# Mutating an antibody Fv against a Planctomycetota tetratricopeptide repeat protein

A phenylalanine on a helical surface, with charged side chains to either side, marks the binding site on this tetratricopeptide repeat protein from Planctomycetota. The binder is an antibody Fv.

Target sequence: MSEQTPGKLYDAAMKLKAEGNLEGCVDALKNILTIDPNHVQTHMALGVHQQKLGRFEEAIFHAKKVSELEPTDAFSFTQLSVIYQRCGKIFEAEEAMARAREIQGTPQRH

Starting design: VH: QVQLQESGPGLVKPSQTLSLTCSFSGFSLSTPGSAVGWIRQPSGKGLEWLAHIDGSGFTQYNPSLKSRLTISKDTSKNQVSLKITSVTAADTAVYFCARGDLLDKYFGSWGQGTLVTVSS VL: DIQMTQSTSSLSASVGDRVTITCRASQSIGDELNWYQQKPGKAVKLLIYWASRLASGVPSRFSGSGSGTDYTLTISSLQQEDFATYFCQQSYSRLFTFGQGTKLEIK

All structures and outcomes here are computed predictions, and none has been tested in the laboratory. Binder residues are labelled HC (heavy chain) or LC (light chain), and unlabelled residues are the target's. Numbering runs sequentially along each chain.

In the starting model, HC Phe58 and LC Arg94 both lie against target Phe75, while HC Leu103 rests on Val48, Gln79 and Val82. Salt bridges join HC Asp101 to Arg86, HC Asp104 to Lys52, LC Asp31 to Lys17 and LC Arg94 to Asp73. Each trial mutates the running best, which is replaced only when a variant improves on it.

## Trial 1: HC Gln60Met and LC Ser28Tyr

With HC Gln60Met and LC Ser28Tyr, predicted binding is weaker than at the start. HC Gln60 only grazes Phe75, while LC Ser28 hydrogen bonds to Asp11. A tyrosine may be too long to keep that bond, but the variant has no reliable placement on the target, and either mutation could be responsible.

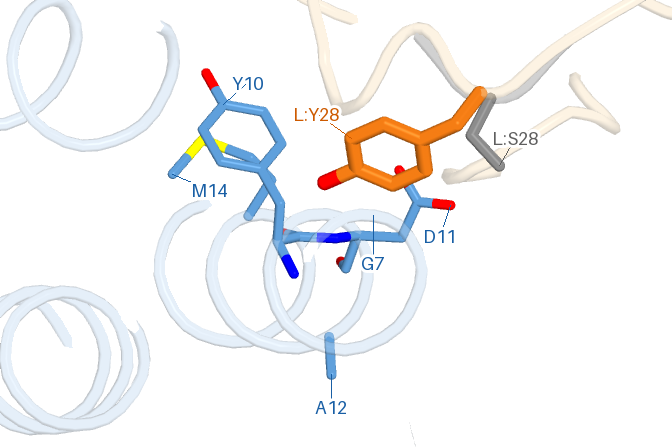
LC Ser28Tyr overlaid on the earlier pose near target Tyr10 and Asp11, with the old side chain gray, the new one orange and target residues blue. In every panel, a dashed line is a polar contact in that particular model; only those that persist from model to model count as bonds in the text.

## Trial 2: HC Asp54Ser

HC Asp54Ser makes a far poorer predicted binder. This CDR-H2 aspartate only brushes Thr78 and Met97, yet with serine the model finds no convincing complex. The contacts do not explain so large a loss.

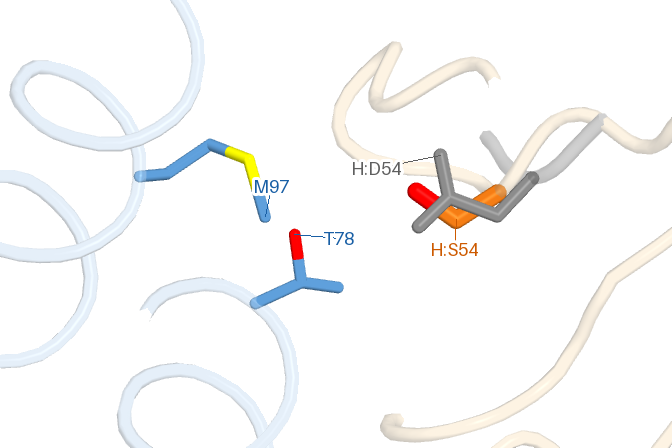
HC Asp54Ser beside target Thr78 and Met97.

## Trial 3: HC Thr59Ser and LC Gly30Ser

Pairing HC Thr59Ser with LC Gly30Ser gives stronger predicted binding, and both enter the running best. HC position 59 bonds to Gln104 through its backbone before and after. In CDR-L1, glycine offers Asp11 a backbone hydrogen bond, whereas serine both bonds to Asp11 and nestles against Tyr10 and Met14.

Nearby, LC Asp31 gains contact with Lys15 and Ala18, and LC Glu32 forms a salt bridge with Lys17. A small polar side chain plausibly seats this loop better on the helix, although the trial does not separate the two mutations.

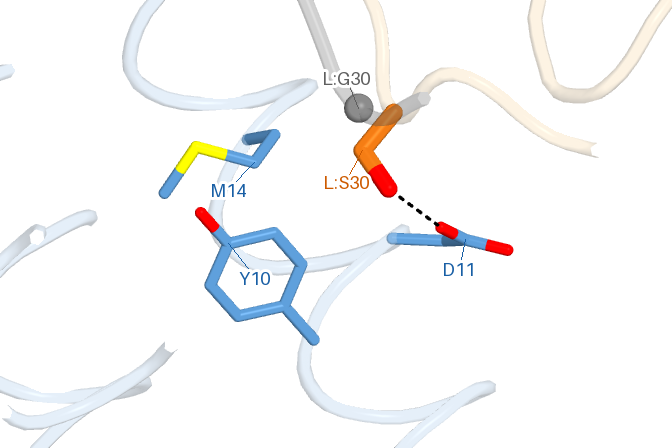
LC Gly30Ser with target Tyr10, Asp11 and Met14.

## Trial 4: HC Asp104Asn

Predicted binding is much weaker after HC Asp104Asn. The CDR-H3 aspartate pairs with Lys52, and the variant cannot be placed with confidence. Asparagine has nearly the same shape but is neutral, which suggests that the negative charge is what counts here.

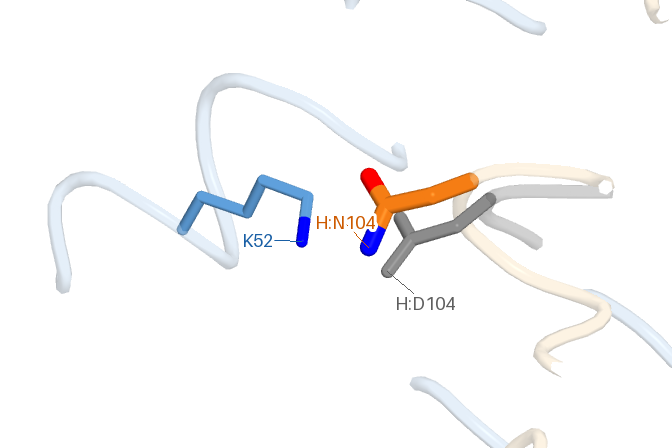
HC Asp104Asn overlaid on the earlier pose next to target Lys52.

## Trial 5: HC Gly33Met and LC Ser30Tyr

The design with HC Gly33Met and LC Ser30Tyr is a much poorer predicted binder. HC Gly33 skims Val82 and Arg86, and LC Ser30 fits against Tyr10 and Met14 while bonding to Asp11. Both replacements add considerable bulk, so crowding is a reasonable guess, with no dependable structure to confirm it.

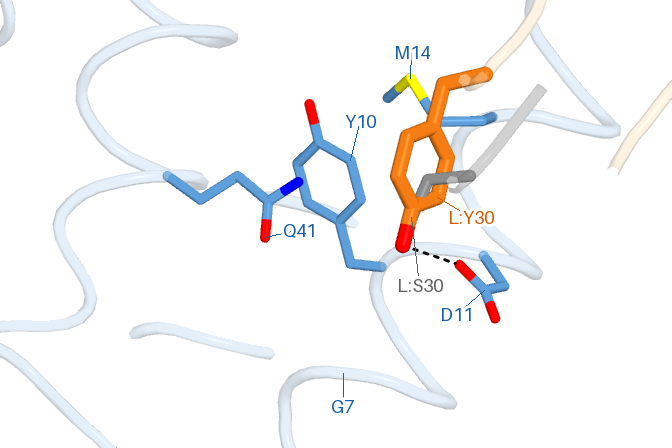
LC Ser30Tyr among target Tyr10, Asp11, Met14 and Gln41.

## Trial 6: LC Asp31Glu

LC Asp31Glu leaves predicted binding far weaker. In the running best, the aspartate lies against Met14, Lys15 and Ala18, and its salt bridge is now with Lys15. Glutamate keeps the charge but yields no trustworthy pose. Its extra methylene may carry the carboxylate beyond the spot where it fits.

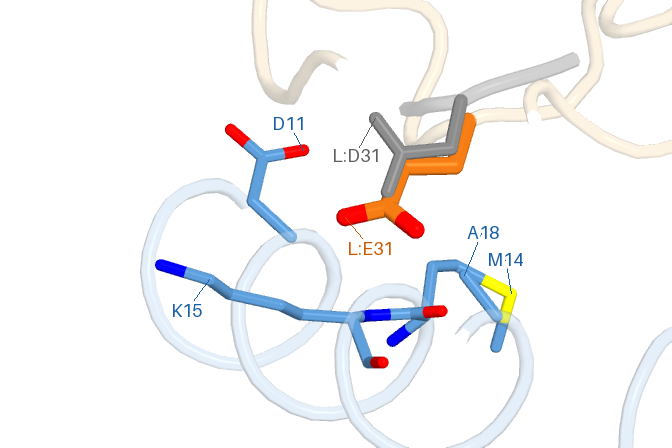
LC Asp31Glu with target Met14, Lys15 and Ala18.

## Trial 7: HC Phe58Tyr

HC Phe58Tyr gives a better predicted binder, which becomes the running best. Either ring sits against Ala74, Phe75, Thr78 and Gln104, and elsewhere LC Arg53 loses a contact with Gly20. The contacts therefore do not account for the gain. Possibly the added hydroxyl suits the polar rim of this patch while the ring preserves the packing.

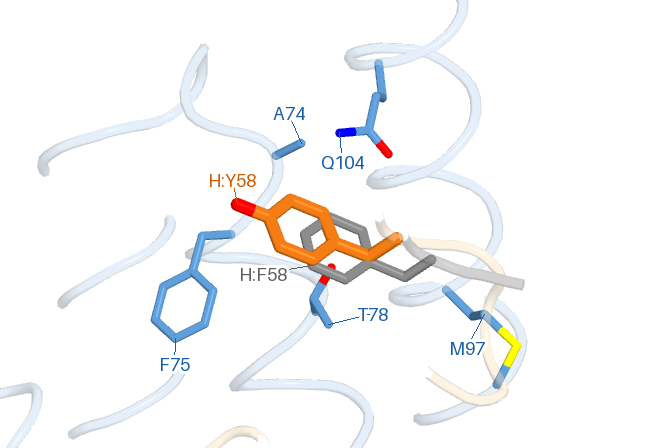
HC Phe58Tyr with target Ala74, Phe75, Thr78 and Gln104.

## Trial 8: HC Tyr58Arg, LC Ser28Ala and LC Arg94His

Together, HC Tyr58Arg, LC Ser28Ala and LC Arg94His weaken predicted binding sharply. They remove, respectively, the ring against Phe75, the hydroxyl that bonds to Asp11, and the arginine that pairs with Asp73 and leans on Phe75. Histidine is shorter and mostly uncharged, so it is an unlikely stand-in. No credible complex emerges, and the loss cannot be divided among the three.

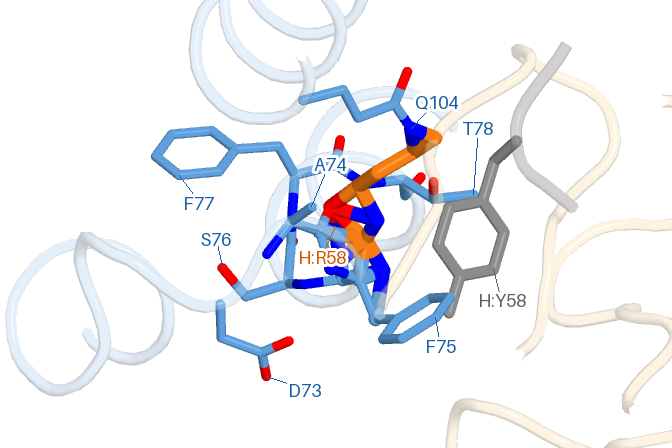
HC Tyr58Arg near target Asp73, Phe75, Thr78 and Gln104.

## Trial 9: LC Ser30Arg and LC Arg94Met

Combining LC Ser30Arg and LC Arg94Met produces a far poorer predicted binder. Its placement is uncertain, so only the old contacts offer clues. Arginine may be too large for the serine's niche among Tyr10, Asp11 and Met14. Methionine at LC position 94 could still cover Phe75, but it has no charge to offer Asp73.

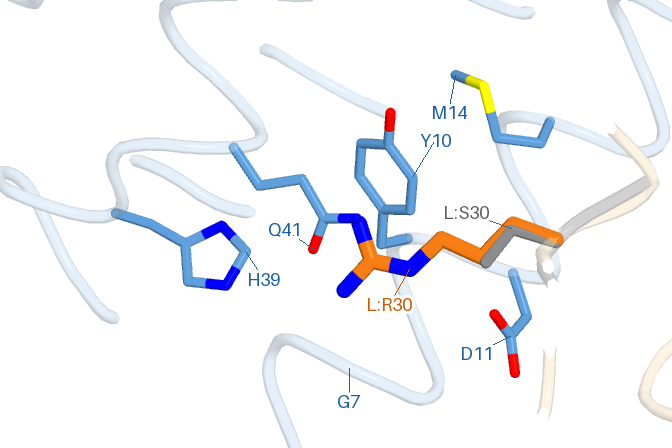
LC Ser30Arg overlaid on the earlier pose by target Tyr10, Asp11 and Met14.

## Trial 10: HC Asp54Ser

HC Asp54Ser, now made in the updated running best, again gives much weaker predicted binding. The aspartate has only a glancing contact with Thr78, and the serine variant once more lacks a reliable pose. The repeat suggests an indirect role, perhaps in holding the shape of CDR-H2.

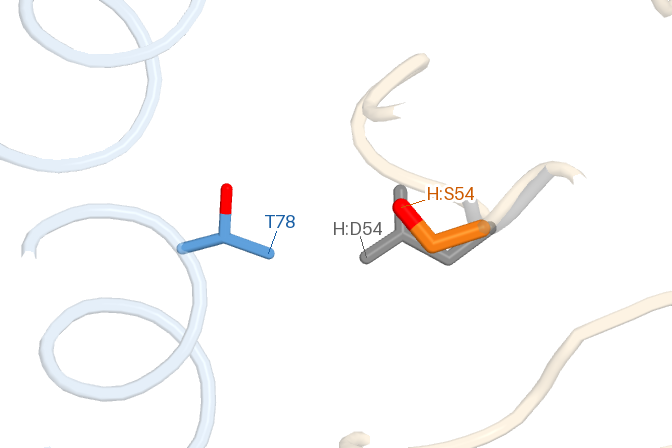
HC Asp54Ser overlaid on the earlier pose beside target Thr78.

## Trial 11: HC Pro32Tyr, LC Tyr92Met and LC Arg94Leu

Predicted binding is far weaker with HC Pro32Tyr, LC Tyr92Met and LC Arg94Leu. HC Pro32 rests on Gln85 and Arg86, with a backbone hydrogen bond to the latter, and LC Tyr92 both touches and hydrogen bonds to Gln41. The variant gives up proline's rigidity, the tyrosine hydroxyl and the charge facing Asp73. Any of these might explain why it has no well-defined bound position.

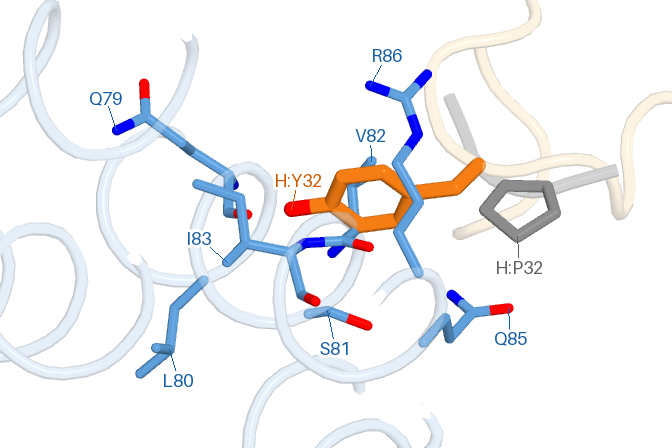
HC Pro32Tyr overlaid on the earlier pose near target Val82, Gln85 and Arg86.

## Trial 12: HC Gly33Gln, HC Leu102Val and LC Asp31Asn

The variant carrying HC Gly33Gln, HC Leu102Val and LC Asp31Asn is a poorer predicted binder. HC Gln33 only skims Val82 and Arg86, as glycine does. HC Val102 settles against Phe75, where leucine lightly touches Phe75, Thr78 and Val82. LC Asn31 keeps Ala18 but loses the packing and salt bridge with Lys15.

HC Pro32 picks up Ser81, Val82 and Met97, but its backbone bond to Arg86 disappears, as does that from LC Gly66 to Lys15. The added packing apparently fails to repay the lost polar interactions.

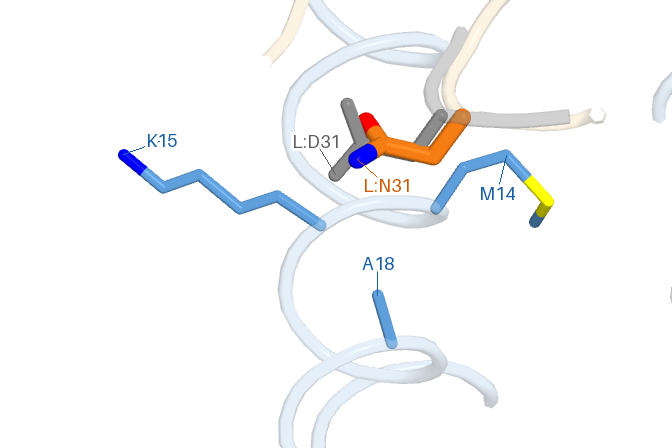
LC Asp31Asn with target Met14, Lys15 and Ala18.

## Trial 13: HC Ser59Gly, HC Asp104Ser and LC Ser52Asp

HC Ser59Gly, HC Asp104Ser and LC Ser52Asp make predicted binding much weaker. The original residues bond to Gln104, Lys52 and the backbone of Ala18, respectively, and the new contacts cannot be read with confidence. Losing the charge opposite Lys52 is a likely contributor, given trial 4. Glycine might also loosen CDR-H2, and LC Asp52 might repel nearby Glu19.

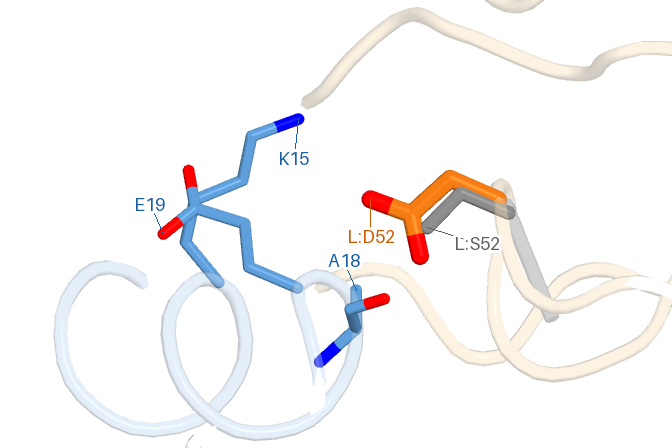
LC Ser52Asp overlaid on the earlier pose by target Lys15, Ala18 and Glu19.

## Trial 14: LC Arg94Val

On its own, LC Arg94Val yields a far poorer predicted binder. Arginine supplies both a charge for Asp73 and a long side chain to lay against Phe75. Short, neutral valine is ill suited to that double role, and the model finds no convincing pose. The result suggests that replacing this arginine also contributes to the losses in trials 8, 9 and 11.

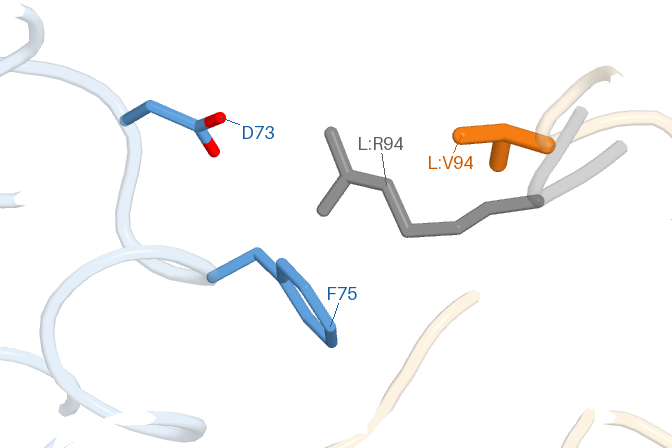
LC Arg94Val overlaid on the earlier pose with target Asp73 and Phe75.

## Trial 15: HC Gly33Phe and HC Tyr58Phe

After HC Gly33Phe and HC Tyr58Phe, predicted binding is much weaker. The Fv sits differently on the target. HC Phe33 reaches Val48, Phe75, Gln79 and Val82, largely the surface that HC Leu103 otherwise covers. HC Phe58 keeps Thr78 and Gln104 but trades Ala74 and Phe75 for Met97, Ala100 and Arg101. Since the starting design holds its pose with HC Phe58, the new ring at HC position 33 is the likelier cause of the shift.

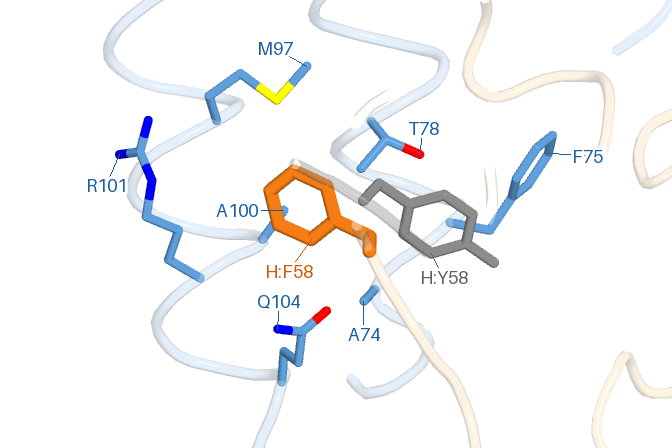
HC Tyr58Phe with target Phe75, Thr78, Met97, Arg101 and Gln104.

## Trial 16: HC Pro32Gln and HC Tyr58Met

With HC Pro32Gln and HC Tyr58Met, the Fv is a much poorer predicted binder. HC Gln32 retains the backbone bond to Arg86 but not proline's packing against Gln85 and Arg86. HC Met58 leaves Ala74, Phe75 and Thr78 and lies along Ala100, Arg101 and Gln104. Both mutations swap a ring for a flexible chain, which seems to hold these surfaces less well, though their shares are unknown.

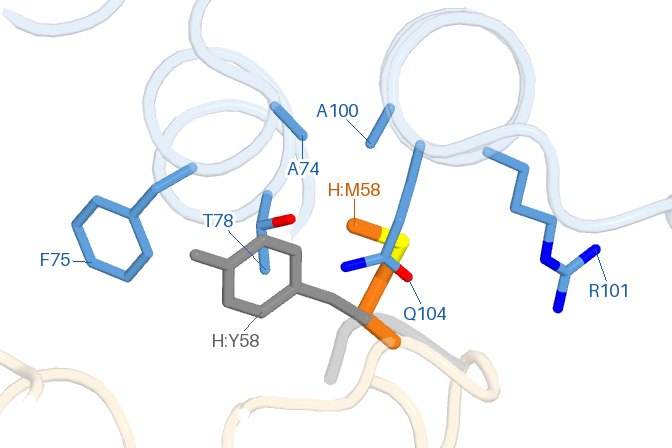
HC Tyr58Met with target Phe75, Thr78, Ala100, Arg101 and Gln104.

## Trial 17: HC Ser56Glu, LC Ser30Phe and LC Arg94Tyr

Introducing HC Ser56Glu, LC Ser30Phe and LC Arg94Tyr greatly weakens predicted binding. HC Ser56 touches Met97 and bonds through its backbone to Arg101, and the variant's pose is too uncertain to show what glutamate does there. The other mutations repeat earlier patterns, adding bulk beside Tyr10 and Met14 and removing the partner of Asp73.

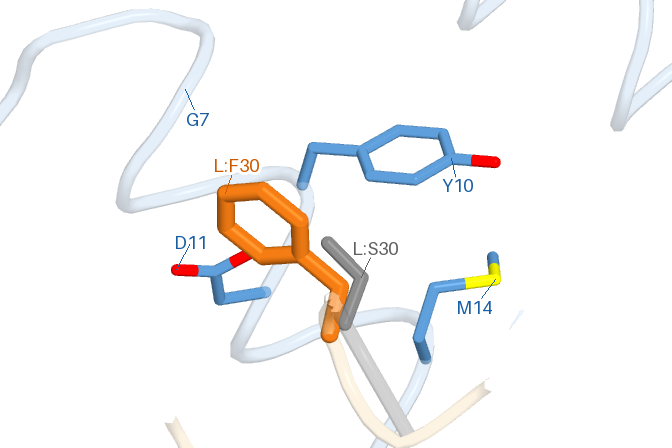
LC Ser30Phe overlaid on the earlier pose near target Tyr10, Asp11 and Met14.

## Trial 18: HC Ser59Thr, HC Gly108Asp and LC Phe96Pro

HC Ser59Thr, HC Gly108Asp and LC Phe96Pro give stronger predicted binding, and all three are carried forward. HC position 59 returns to threonine and keeps its backbone bond to Gln104. Neither HC position 108 nor LC position 96 makes lasting contact with the target, before or after, but HC Leu103 now also reaches Phe75. The mutations may adjust the CDR3 loops indirectly, though none can be credited alone.

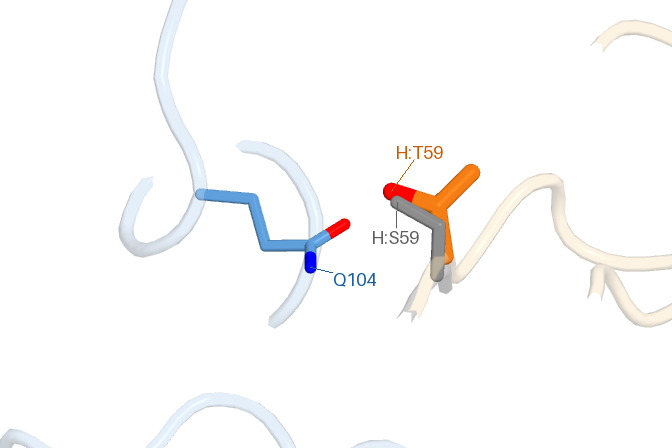
HC Ser59Thr beside target Gln104.

## The final design

Trial 18 gives the overall best, a far better predicted binder than the start. Its net mutations are HC Phe58Tyr, HC Gly108Asp, LC Gly30Ser and LC Phe96Pro, and its interface is modelled with confidence.

Final sequence: VH: QVQLQESGPGLVKPSQTLSLTCSFSGFSLSTPGSAVGWIRQPSGKGLEWLAHIDGSGYTQYNPSLKSRLTISKDTSKNQVSLKITSVTAADTAVYFCARGDLLDKYFDSWGQGTLVTVSS VL: DIQMTQSTSSLSASVGDRVTITCRASQSISDELNWYQQKPGKAVKLLIYWASRLASGVPSRFSGSGSGTDYTLTISSLQQEDFATYFCQQSYSRLPTFGQGTKLEIK

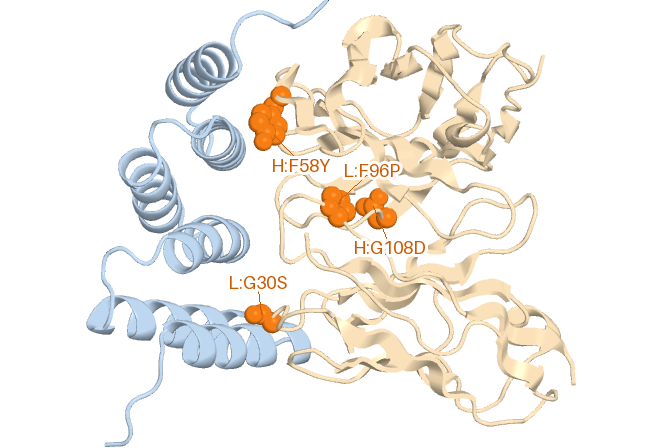
The whole final complex, with the target pale blue, the binder pale orange and side chains that differ from the start as orange spheres.

## What this target wants from a binder

The predictions favor aromatic and aliphatic packing around target Phe75. Tyrosine is preferred to phenylalanine at HC position 58, and HC Leu102 and HC Leu103 extend the cover across Thr78, Val48 and Val82.

Around that patch, they favor matched charges of suitable length: LC Arg94 for Asp73, HC Asp104 for Lys52 and LC Asp31 for Lys15. HC Asp101 and LC Glu32 also pair with Arg86 and Lys17, though no trial tests them. A small polar serine suits LC position 30, and HC Asp54 is worth keeping despite its slight contact.

The predictions disfavor replacing LC Arg94, neutralizing HC Asp104 or lengthening LC Asp31. Bulky residues at LC position 30 or HC position 33, and loss of the rings at HC positions 32 and 58, also look best avoided, although that evidence comes only from combined mutations.